# Mutants of a minibinder against an A-adding tRNA nucleotidyltransferase

The target was the A-adding tRNA nucleotidyltransferase from Clostridiaceae.

Target sequence: MVIRDIMIKDILKVRDNATLKDALKIMTSDTVNSAPVVNDKDELVGIVVKADIYRFLIEEGHYDSYPVEAVMTKNVISVNASNDIVEVGKILRDNNIFAVPVVEDSKAIGIVTLEEVLDYFLEK

Starting binder sequence: MERRMREAERKAEGLLAAAREEGDQVNLSALLGTLYAIRENPLSEREKERLLRKVEMAVAKIENN

A model of the two together, with the target as the first chain:
Amino acid sequence: MVIRDIMIKDILKVRDNATLKDALKIMTSDTVNSAPVVNDKDELVGIVVKADIYRFLIEEGHYDSYPVEAVMTKNVISVNASNDIVEVGKILRDNNIFAVPVVEDSKAIGIVTLEEVLDYFLEK
Amino acid sequence: MERRMREAERKAEGLLAAAREEGDQVNLSALLGTLYAIRENPLSEREKERLLRKVEMAVAKIENN
């Protein structure tokens, strides 16, 4: 089973130079807690988590006009859409992460979480 | 929730220690990784409950094989 078959598609993506204000707005509107961050070439450069934005904004001197890049996780672990689900499950486990972006041609095309991995095992 | 997670961990660890097939070892390792991720990630209590239930079902499925 390859990741393309189980991944969450049509995901919200956030630009690295978007403001935290705009990112919160669209993440709240789409009811997502995390999103891949892309550059002007639509390449994956990070992941932003809504909780991290809120934690950033609580501190004095931090403003919602700051770019997403200021808050995003830059050392992004990603997988390819053709990867096997067991391989991806190991990546999630080995790195202690809940979700990874799925890339194809350097572009973020989906997300897979531990829930998708568990659902696969439960269906088998 | 904490006691259920510890029980699921104990069961999965026991099954992994006894597993001889590579596929079973990978599956059980993924279940243990999921339990660790539930503890270490900023998930809501509702999401944690949903995932823990799925882990418990997966462990039971393996035990019945």
């Amino acid at each position: 089973m390859v990741i393309r078959d189980i991944m969450i598609k049509d995901i919200l993506k956030v630009r690295d130079n978007a403001t935290l204000k705009d990112a919160l707005k669209i993440m709240t509107s789409d009811t997502v807690n995390s999103a891949p961050v892309v550059n002007d070439k639509d390449e994956l450069v990070g992941i932003v988590v809504k909780a991290d934005i809120y934690r950033f904004l609580i501190e004095e001197g931090h403003y919602d006009s700051y770019p997403v890049e200021a808050v995003m996780t830059k050392n992004v672990i990603s997988v390819n859409a053709s990867n096997d689900i067991v391989e991806v499950g190991k990546i999630l486990r080995d790195n202690n992460i809940f979700a990874v972006p799925v890339v194809e041609d350097s572009k973020a095309i989906g997300i897979v979480t531990l829930e998708e991995v568990l659902d696969y095992f439960l269906e088998k | 929730m904490e006691r259920r997670m510890r029980e699921a961990e104990r069961k999965a660890e026991g099954l992994l220690a006894a597993a001889r097939e590579e596929g079973d070892q990978v599956n059980l390792s993924a279940l243990l990784g999921t339990l660790y991720a539930i503890r270490e990630n900023p998930l809501s209590e509702r999401e944690k409950e949903r995932l823990l239930r799925k882990v418990e079902m997966a462990v039971a499925k393996i035990e019945n094989n």

All structures and binding outcomes were computed predictions, untested by experiment.

(1) Binding was evaluated for serine in place of Asn27, valine in place of Leu43 and methionine in place of Lys54, which together were predicted to hurt binding relative to the starting binder, the initial template. Asn27 had rested against target Phe121, loop residue Leu43 had no steady contact, and Lys54 had formed salt bridges with target Glu115 and Asp119. The mutant could not be placed reliably. Losing the positive charge may have mattered, but no mutation was isolated.

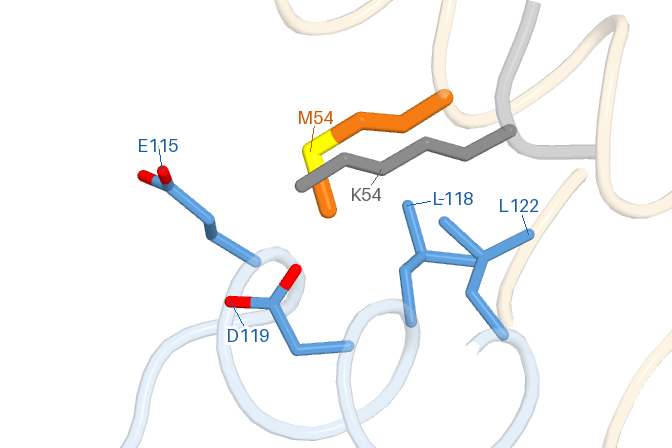
Methionine (orange, new) in place of binder Lys54 (gray, old), with target Glu115, Leu118, Asp119 and Leu122 (blue). The close-ups each come from a single predicted structure, whose polar contacts are dashed; the description keeps to bonds found in a majority of the models.

(2) Modelled with the target, the mutant with glutamine in place of Ala58 was seemingly a weaker binder than the template. This helix 3 alanine had packed against target Leu122. A longer, polar side chain may have suited that nonpolar contact poorly, although no dependable pose emerged.

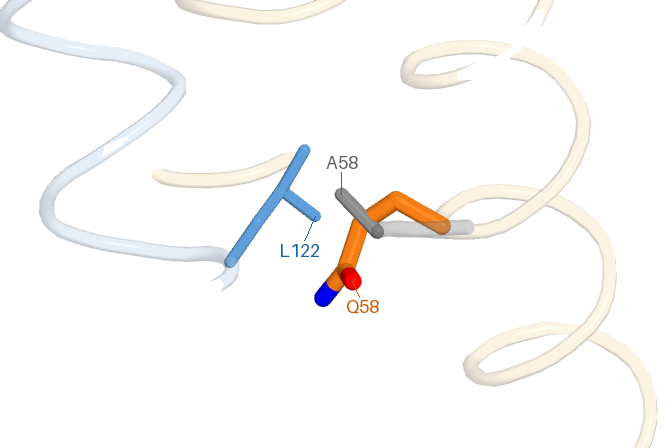
Glutamine in place of binder Ala58, with target Leu122.

(3) A mutant with tyrosine in place of Val55 was built from the template and was predicted to bind neither more strongly nor more weakly. The valine, in helix 3, had only grazed target Leu118, and the tyrosine's placement was uncertain.

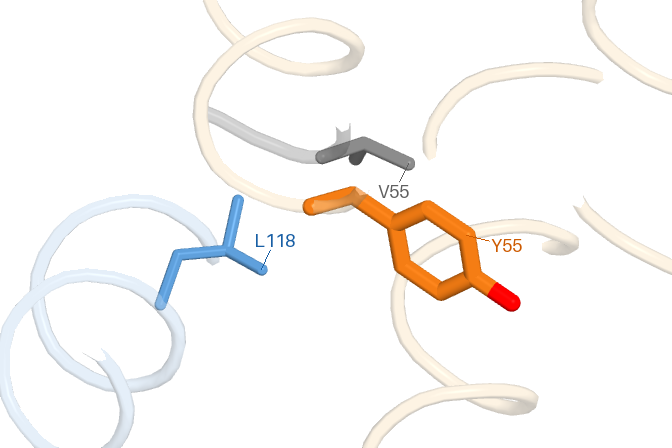
Tyrosine in place of binder Val55, with target Leu118.

(4) Introducing methionine in place of Thr34 was expected to leave binding intact. The threonine, in helix 2, had lain against target Leu118. The mutant complex was too uncertain to show whether methionine did likewise.

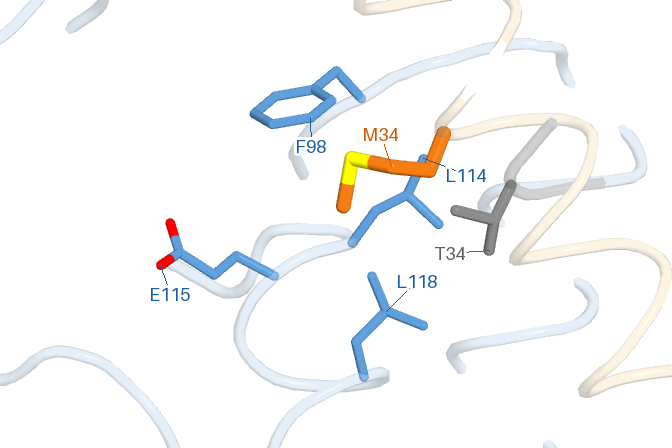
Methionine in place of binder Thr34, with target Phe98, Leu114, Glu115 and Leu118.

(5) According to the prediction, the mutant with isoleucine in place of Asn27 bound far better than the template, which it replaced. Both helix 2 side chains contacted target Phe121, but a hydrocarbon probably suited the aromatic ring better than an amide, which is costly to shield from water. Elsewhere, binder Tyr36, Pro42 and Ala58 gained contacts with target Phe98, Tyr54 and Phe121, respectively, while binder Val26, Tyr36 and Leu51 lost those with target Val86, Asn96 and Phe98.

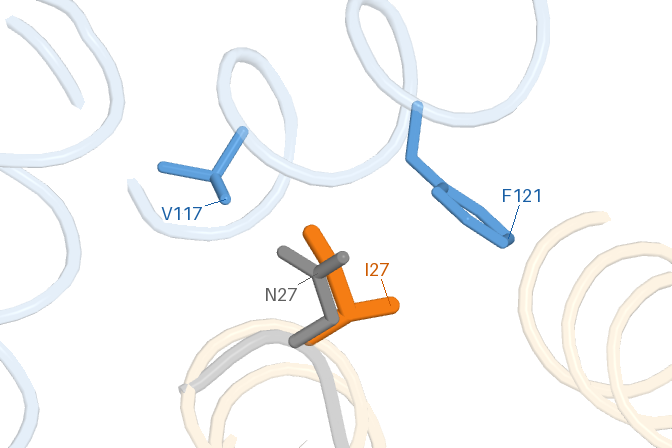
Isoleucine in place of binder Asn27, with target Val117 and Phe121 and the old binder superimposed on the new pose.

(6) Against the template, the mutant with methionine in place of Ile62 tied on predicted affinity. Either nonpolar side chain met target Phe121 from helix 3. Binder Ala30 gained contact with target Val117, and binder Tyr36 parted from target Phe98.

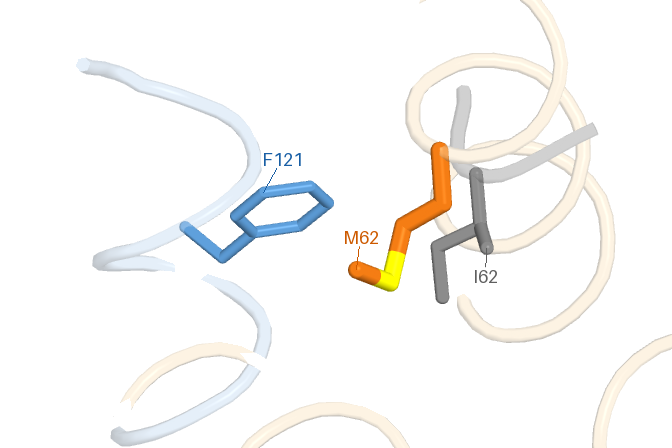
Methionine in place of binder Ile62, with target Phe121.

(7) Binding was evaluated for glutamine in place of Val26, leucine in place of Ile27 and tryptophan in place of Ser29, which together hurt predicted binding severely. Along helix 2, Val26 had touched target Gly89 and Lys90, Ile27 target Phe121, and Ser29 target Arg93. The mutant gave no trustworthy pose. Added polarity, altered branching or added bulk could each have disturbed this stretch.

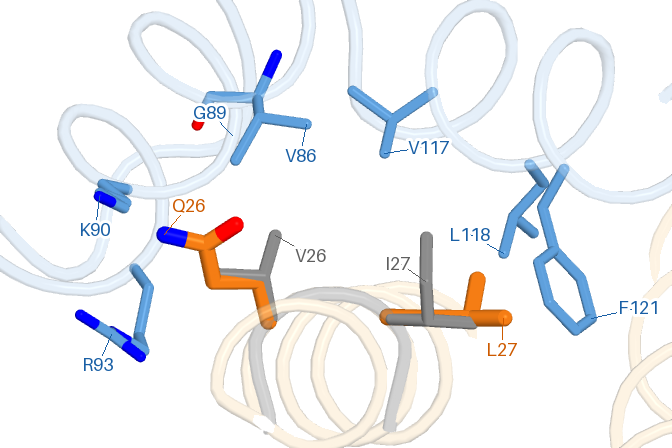
Glutamine and leucine in place of binder Val26 and Ile27, overlaid on the template's pose, with target residues including Gly89, Lys90, Arg93 and Phe121.

(8) Modelled in the complex, the mutant with tyrosine in place of Ala37 was seemingly a much stronger binder, and it became the template. Like the alanine, this helix 2 tyrosine packed against target Phe98, but it also formed a hydrogen bond to target Asn33. The larger ring surface and new bond probably explained the gain, which came although binder Tyr36 lost contact with target Phe98.

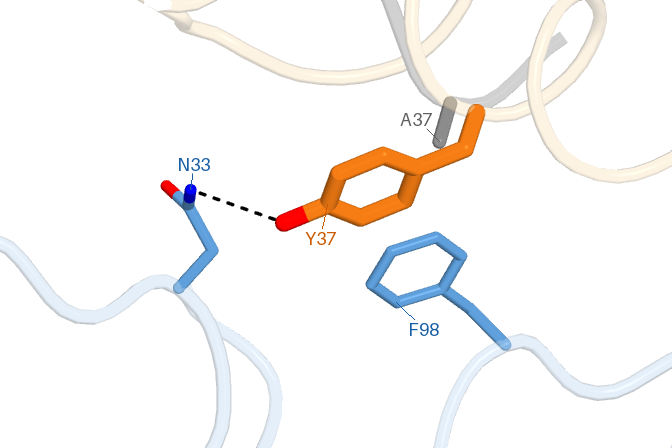
Tyrosine in place of binder Ala37, with target Asn33 and Phe98.

(9) A mutant with valine in place of Thr34 was built from the template, and its computed binding was neither stronger nor weaker. Valine, similar in shape but nonpolar, kept the contact with target Leu118 and added one with target Leu114. Binder Lys54 lost its packing against target Asp119.

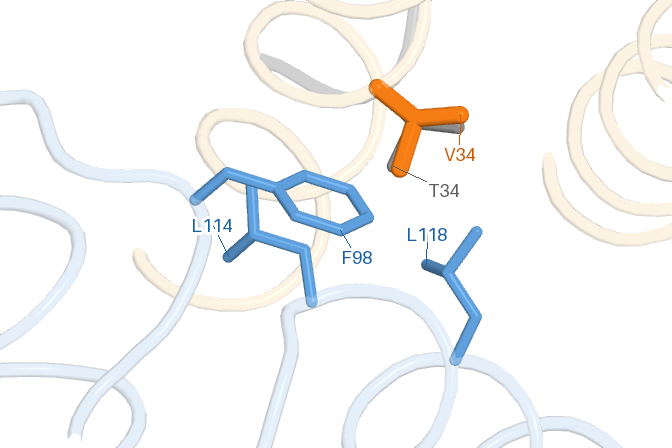
Valine in place of binder Thr34, with target Phe98, Leu114 and Leu118.

(10) Introducing alanine in place of Leu31, lysine in place of Tyr36 and methionine in place of Ile62 was predicted to raise binding, and all three entered the template. In helix 2, Ala31 only brushed target Leu118, where the leucine had packed, while neighbouring Ala30 gained contacts with target Leu114, Val117 and Leu118. Lys36 skimmed target Asn96, whereas the tyrosine had lacked a steady partner, and Met62 stayed on target Phe121. Methionine alone had been neutral on an earlier template, suggesting a role for the other mutations or the combination, perhaps through closer seating of helix 2.

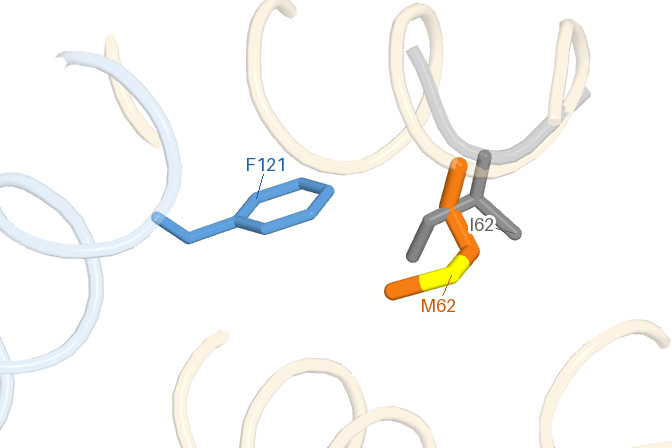
Methionine in place of binder Ile62, with target Phe121.

(11) According to the prediction, the mutant with lysine in place of Glu47 bound no differently from the template. The helix 3 glutamate had scarcely reached target Thr31 and Asn33. Lysine contacted target Asp30 but made no salt bridge, despite their opposite charges.

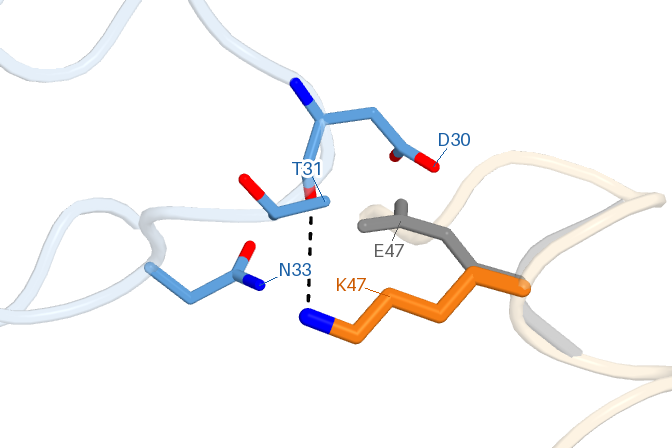
Lysine in place of binder Glu47, with target Asp30, Thr31 and Asn33.

(12) Against the template, the mutant with phenylalanine in place of Met62 tied on computed affinity. The ring preserved the contact with target Phe121, and binder Glu47 gained one with target Thr31. Position 62 appeared to accept several large nonpolar side chains.

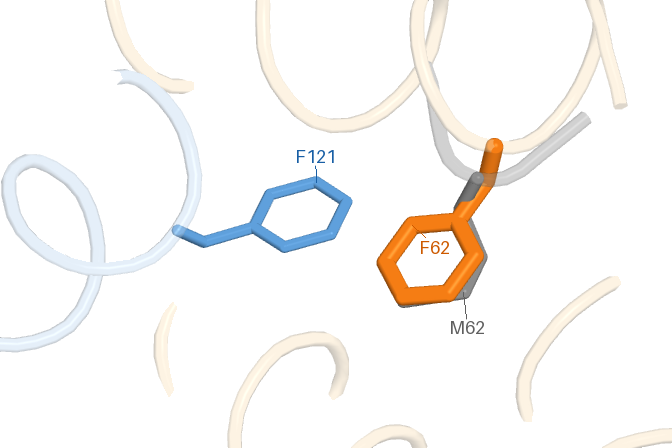
Phenylalanine in place of binder Met62, with target Phe121.

(13) Binding was evaluated for phenylalanine in place of Thr34, which hurt predicted binding. The ring reached target Phe98 and Glu115 as well as Leu118, and binder Ala58 gained contact with target Leu122. However, binder Ala30 lost target Leu114 and Leu118, and binder Leu51 lost target Glu115. The rigid ring may have displaced neighbouring contacts in a way that small valine and flexible methionine did not.

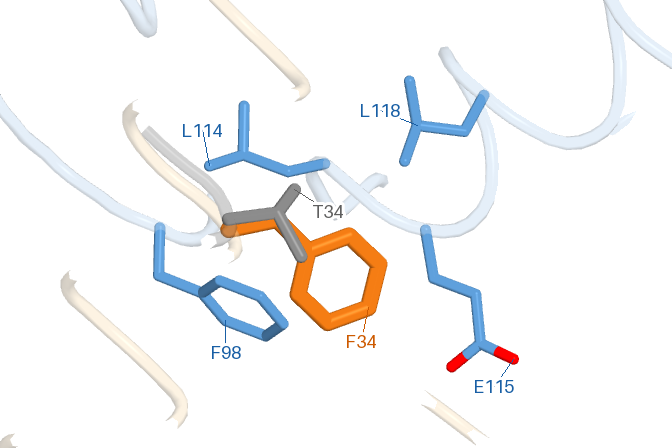
Phenylalanine in place of binder Thr34, with target Phe98, Leu114, Glu115 and Leu118.

(14) Modelled with the target, the mutant with glutamine in place of Asn65 was seemingly no different as a binder. At the binder's C terminus, both amides made only marginal contact with target Phe121.

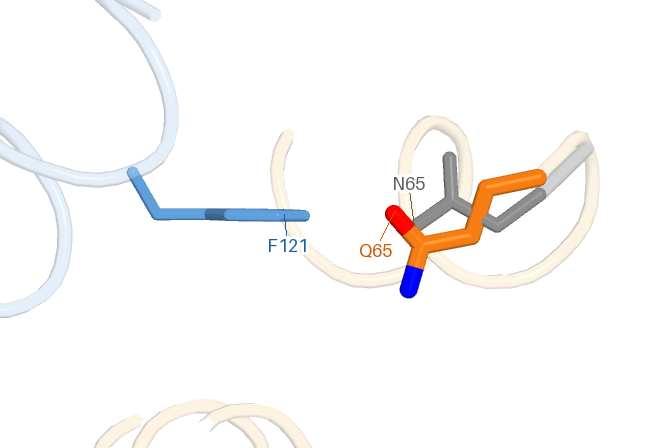
Glutamine in place of binder Asn65, with target Phe121.

(15) A mutant with valine in place of Met57 was built from the template and was predicted to be neither stronger nor weaker toward the target. The shorter helix 3 side chain still reached target Leu122, and binder Lys54 added a contact with target Leu118.

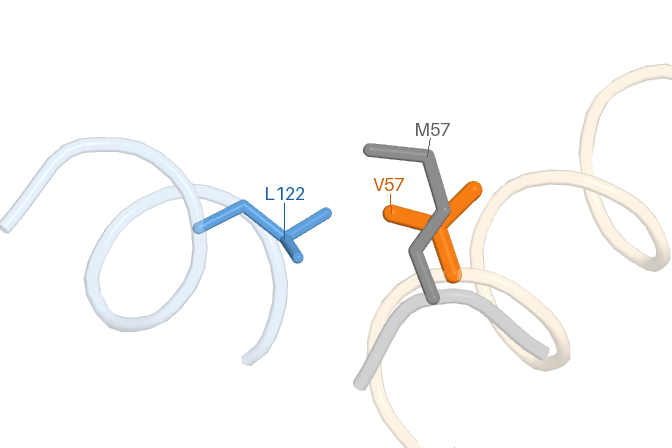
Valine in place of binder Met57, with target Leu122.

(16) Introducing phenylalanine in place of Leu51 left predicted binding intact. This helix 3 residue remained against target Glu115 and now also reached target Phe98, without evident benefit.

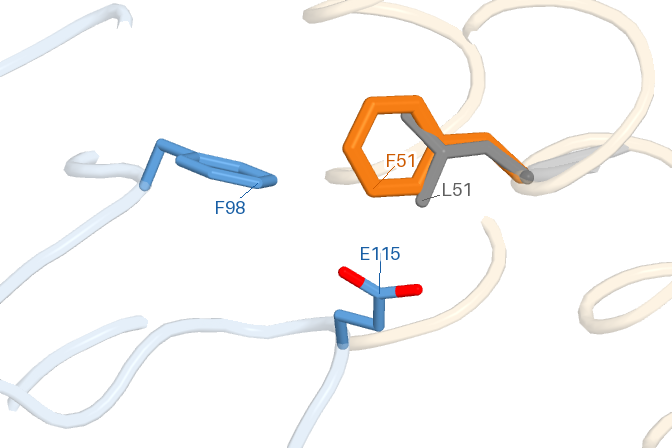
Phenylalanine in place of binder Leu51, with target Phe98 and Glu115.

(17) According to the prediction, the mutant with tyrosine in place of Glu22, phenylalanine in place of Asn41 and phenylalanine in place of Met62 bound worse than the template. In helix 2, Tyr22 packed against target Val86 and Lys90 but lacked the glutamate's salt bridge to the latter, and binder Val26 shifted from target Lys90 to Val86. Loop residue 41 remained peripheral, near target Val49, and Phe62, neutral alone, stayed on target Phe121. The lost salt bridge was a plausible cause, although it was not isolated.

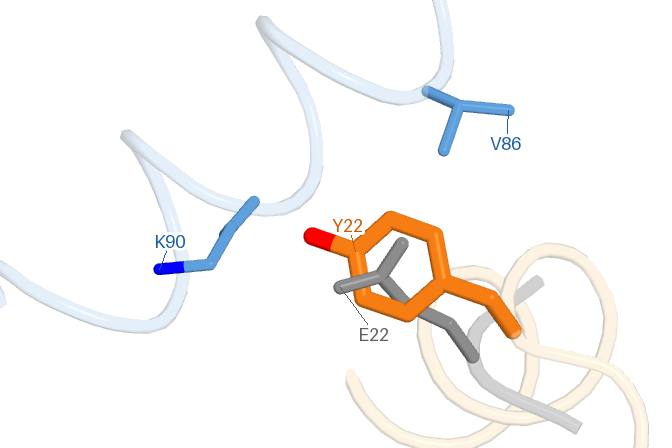
Tyrosine in place of binder Glu22, with target Val86 and Lys90.

(18) Against the template, the mutant with arginine in place of Lys54 tied on predicted affinity. Arginine gave up the contact with target Leu122 but retained the salt bridges to target Glu115 and Asp119, suggesting that charge mattered more than shape at this helix 3 position.

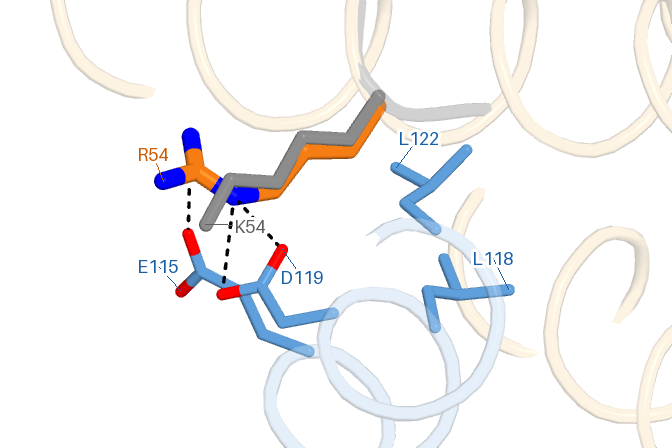
Arginine in place of binder Lys54, with target Glu115, Leu118, Asp119 and Leu122.

The best design was mutant 10, which carried Ile27, Ala31, Lys36, Tyr37 and Met62. Its interface was modelled with confidence, and it was predicted to bind far better than the starting binder.

Final binder sequence: MERRMREAERKAEGLLAAAREEGDQVILSAALGTLKYIRENPLSEREKERLLRKVEMAVAKMENN

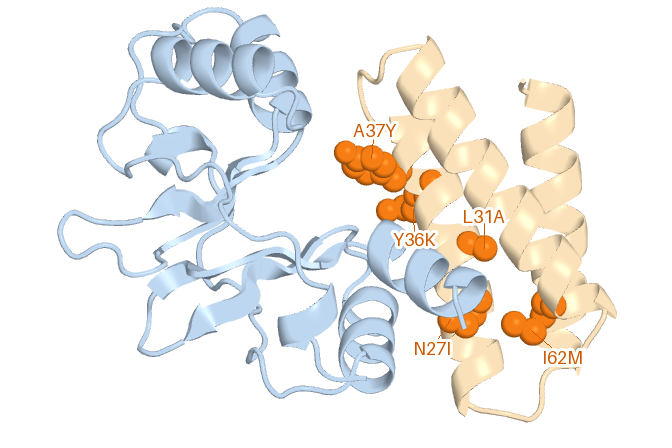
The final complex, with the target pale blue, the binder pale orange and side chains differing from the start as orange spheres.

Overall, the predictions favored nonpolar binder side chains over the target helix bearing Leu114, Val117, Leu118, Phe121 and Leu122. The clearest preferences were isoleucine at binder position 27, against target Phe121, and tyrosine at 37, reaching target loop residues Phe98 and Asn33. Small binder residues at 30, 34 and 58 completed the packing, while positions 51, 57 and 62 tolerated other nonpolar side chains. The favored designs also kept complementary charges, with binder Glu22 facing target Lys90, binder Arg50 facing target Glu115, and lysine or arginine at 54 facing target Glu115 and Asp119. The predictions disfavored phenylalanine at binder position 34 and glutamine at 58. On the weaker evidence of combined mutations, they also disfavored removing the charge at 22 or 54, or remodelling positions 26, 27 and 29 together.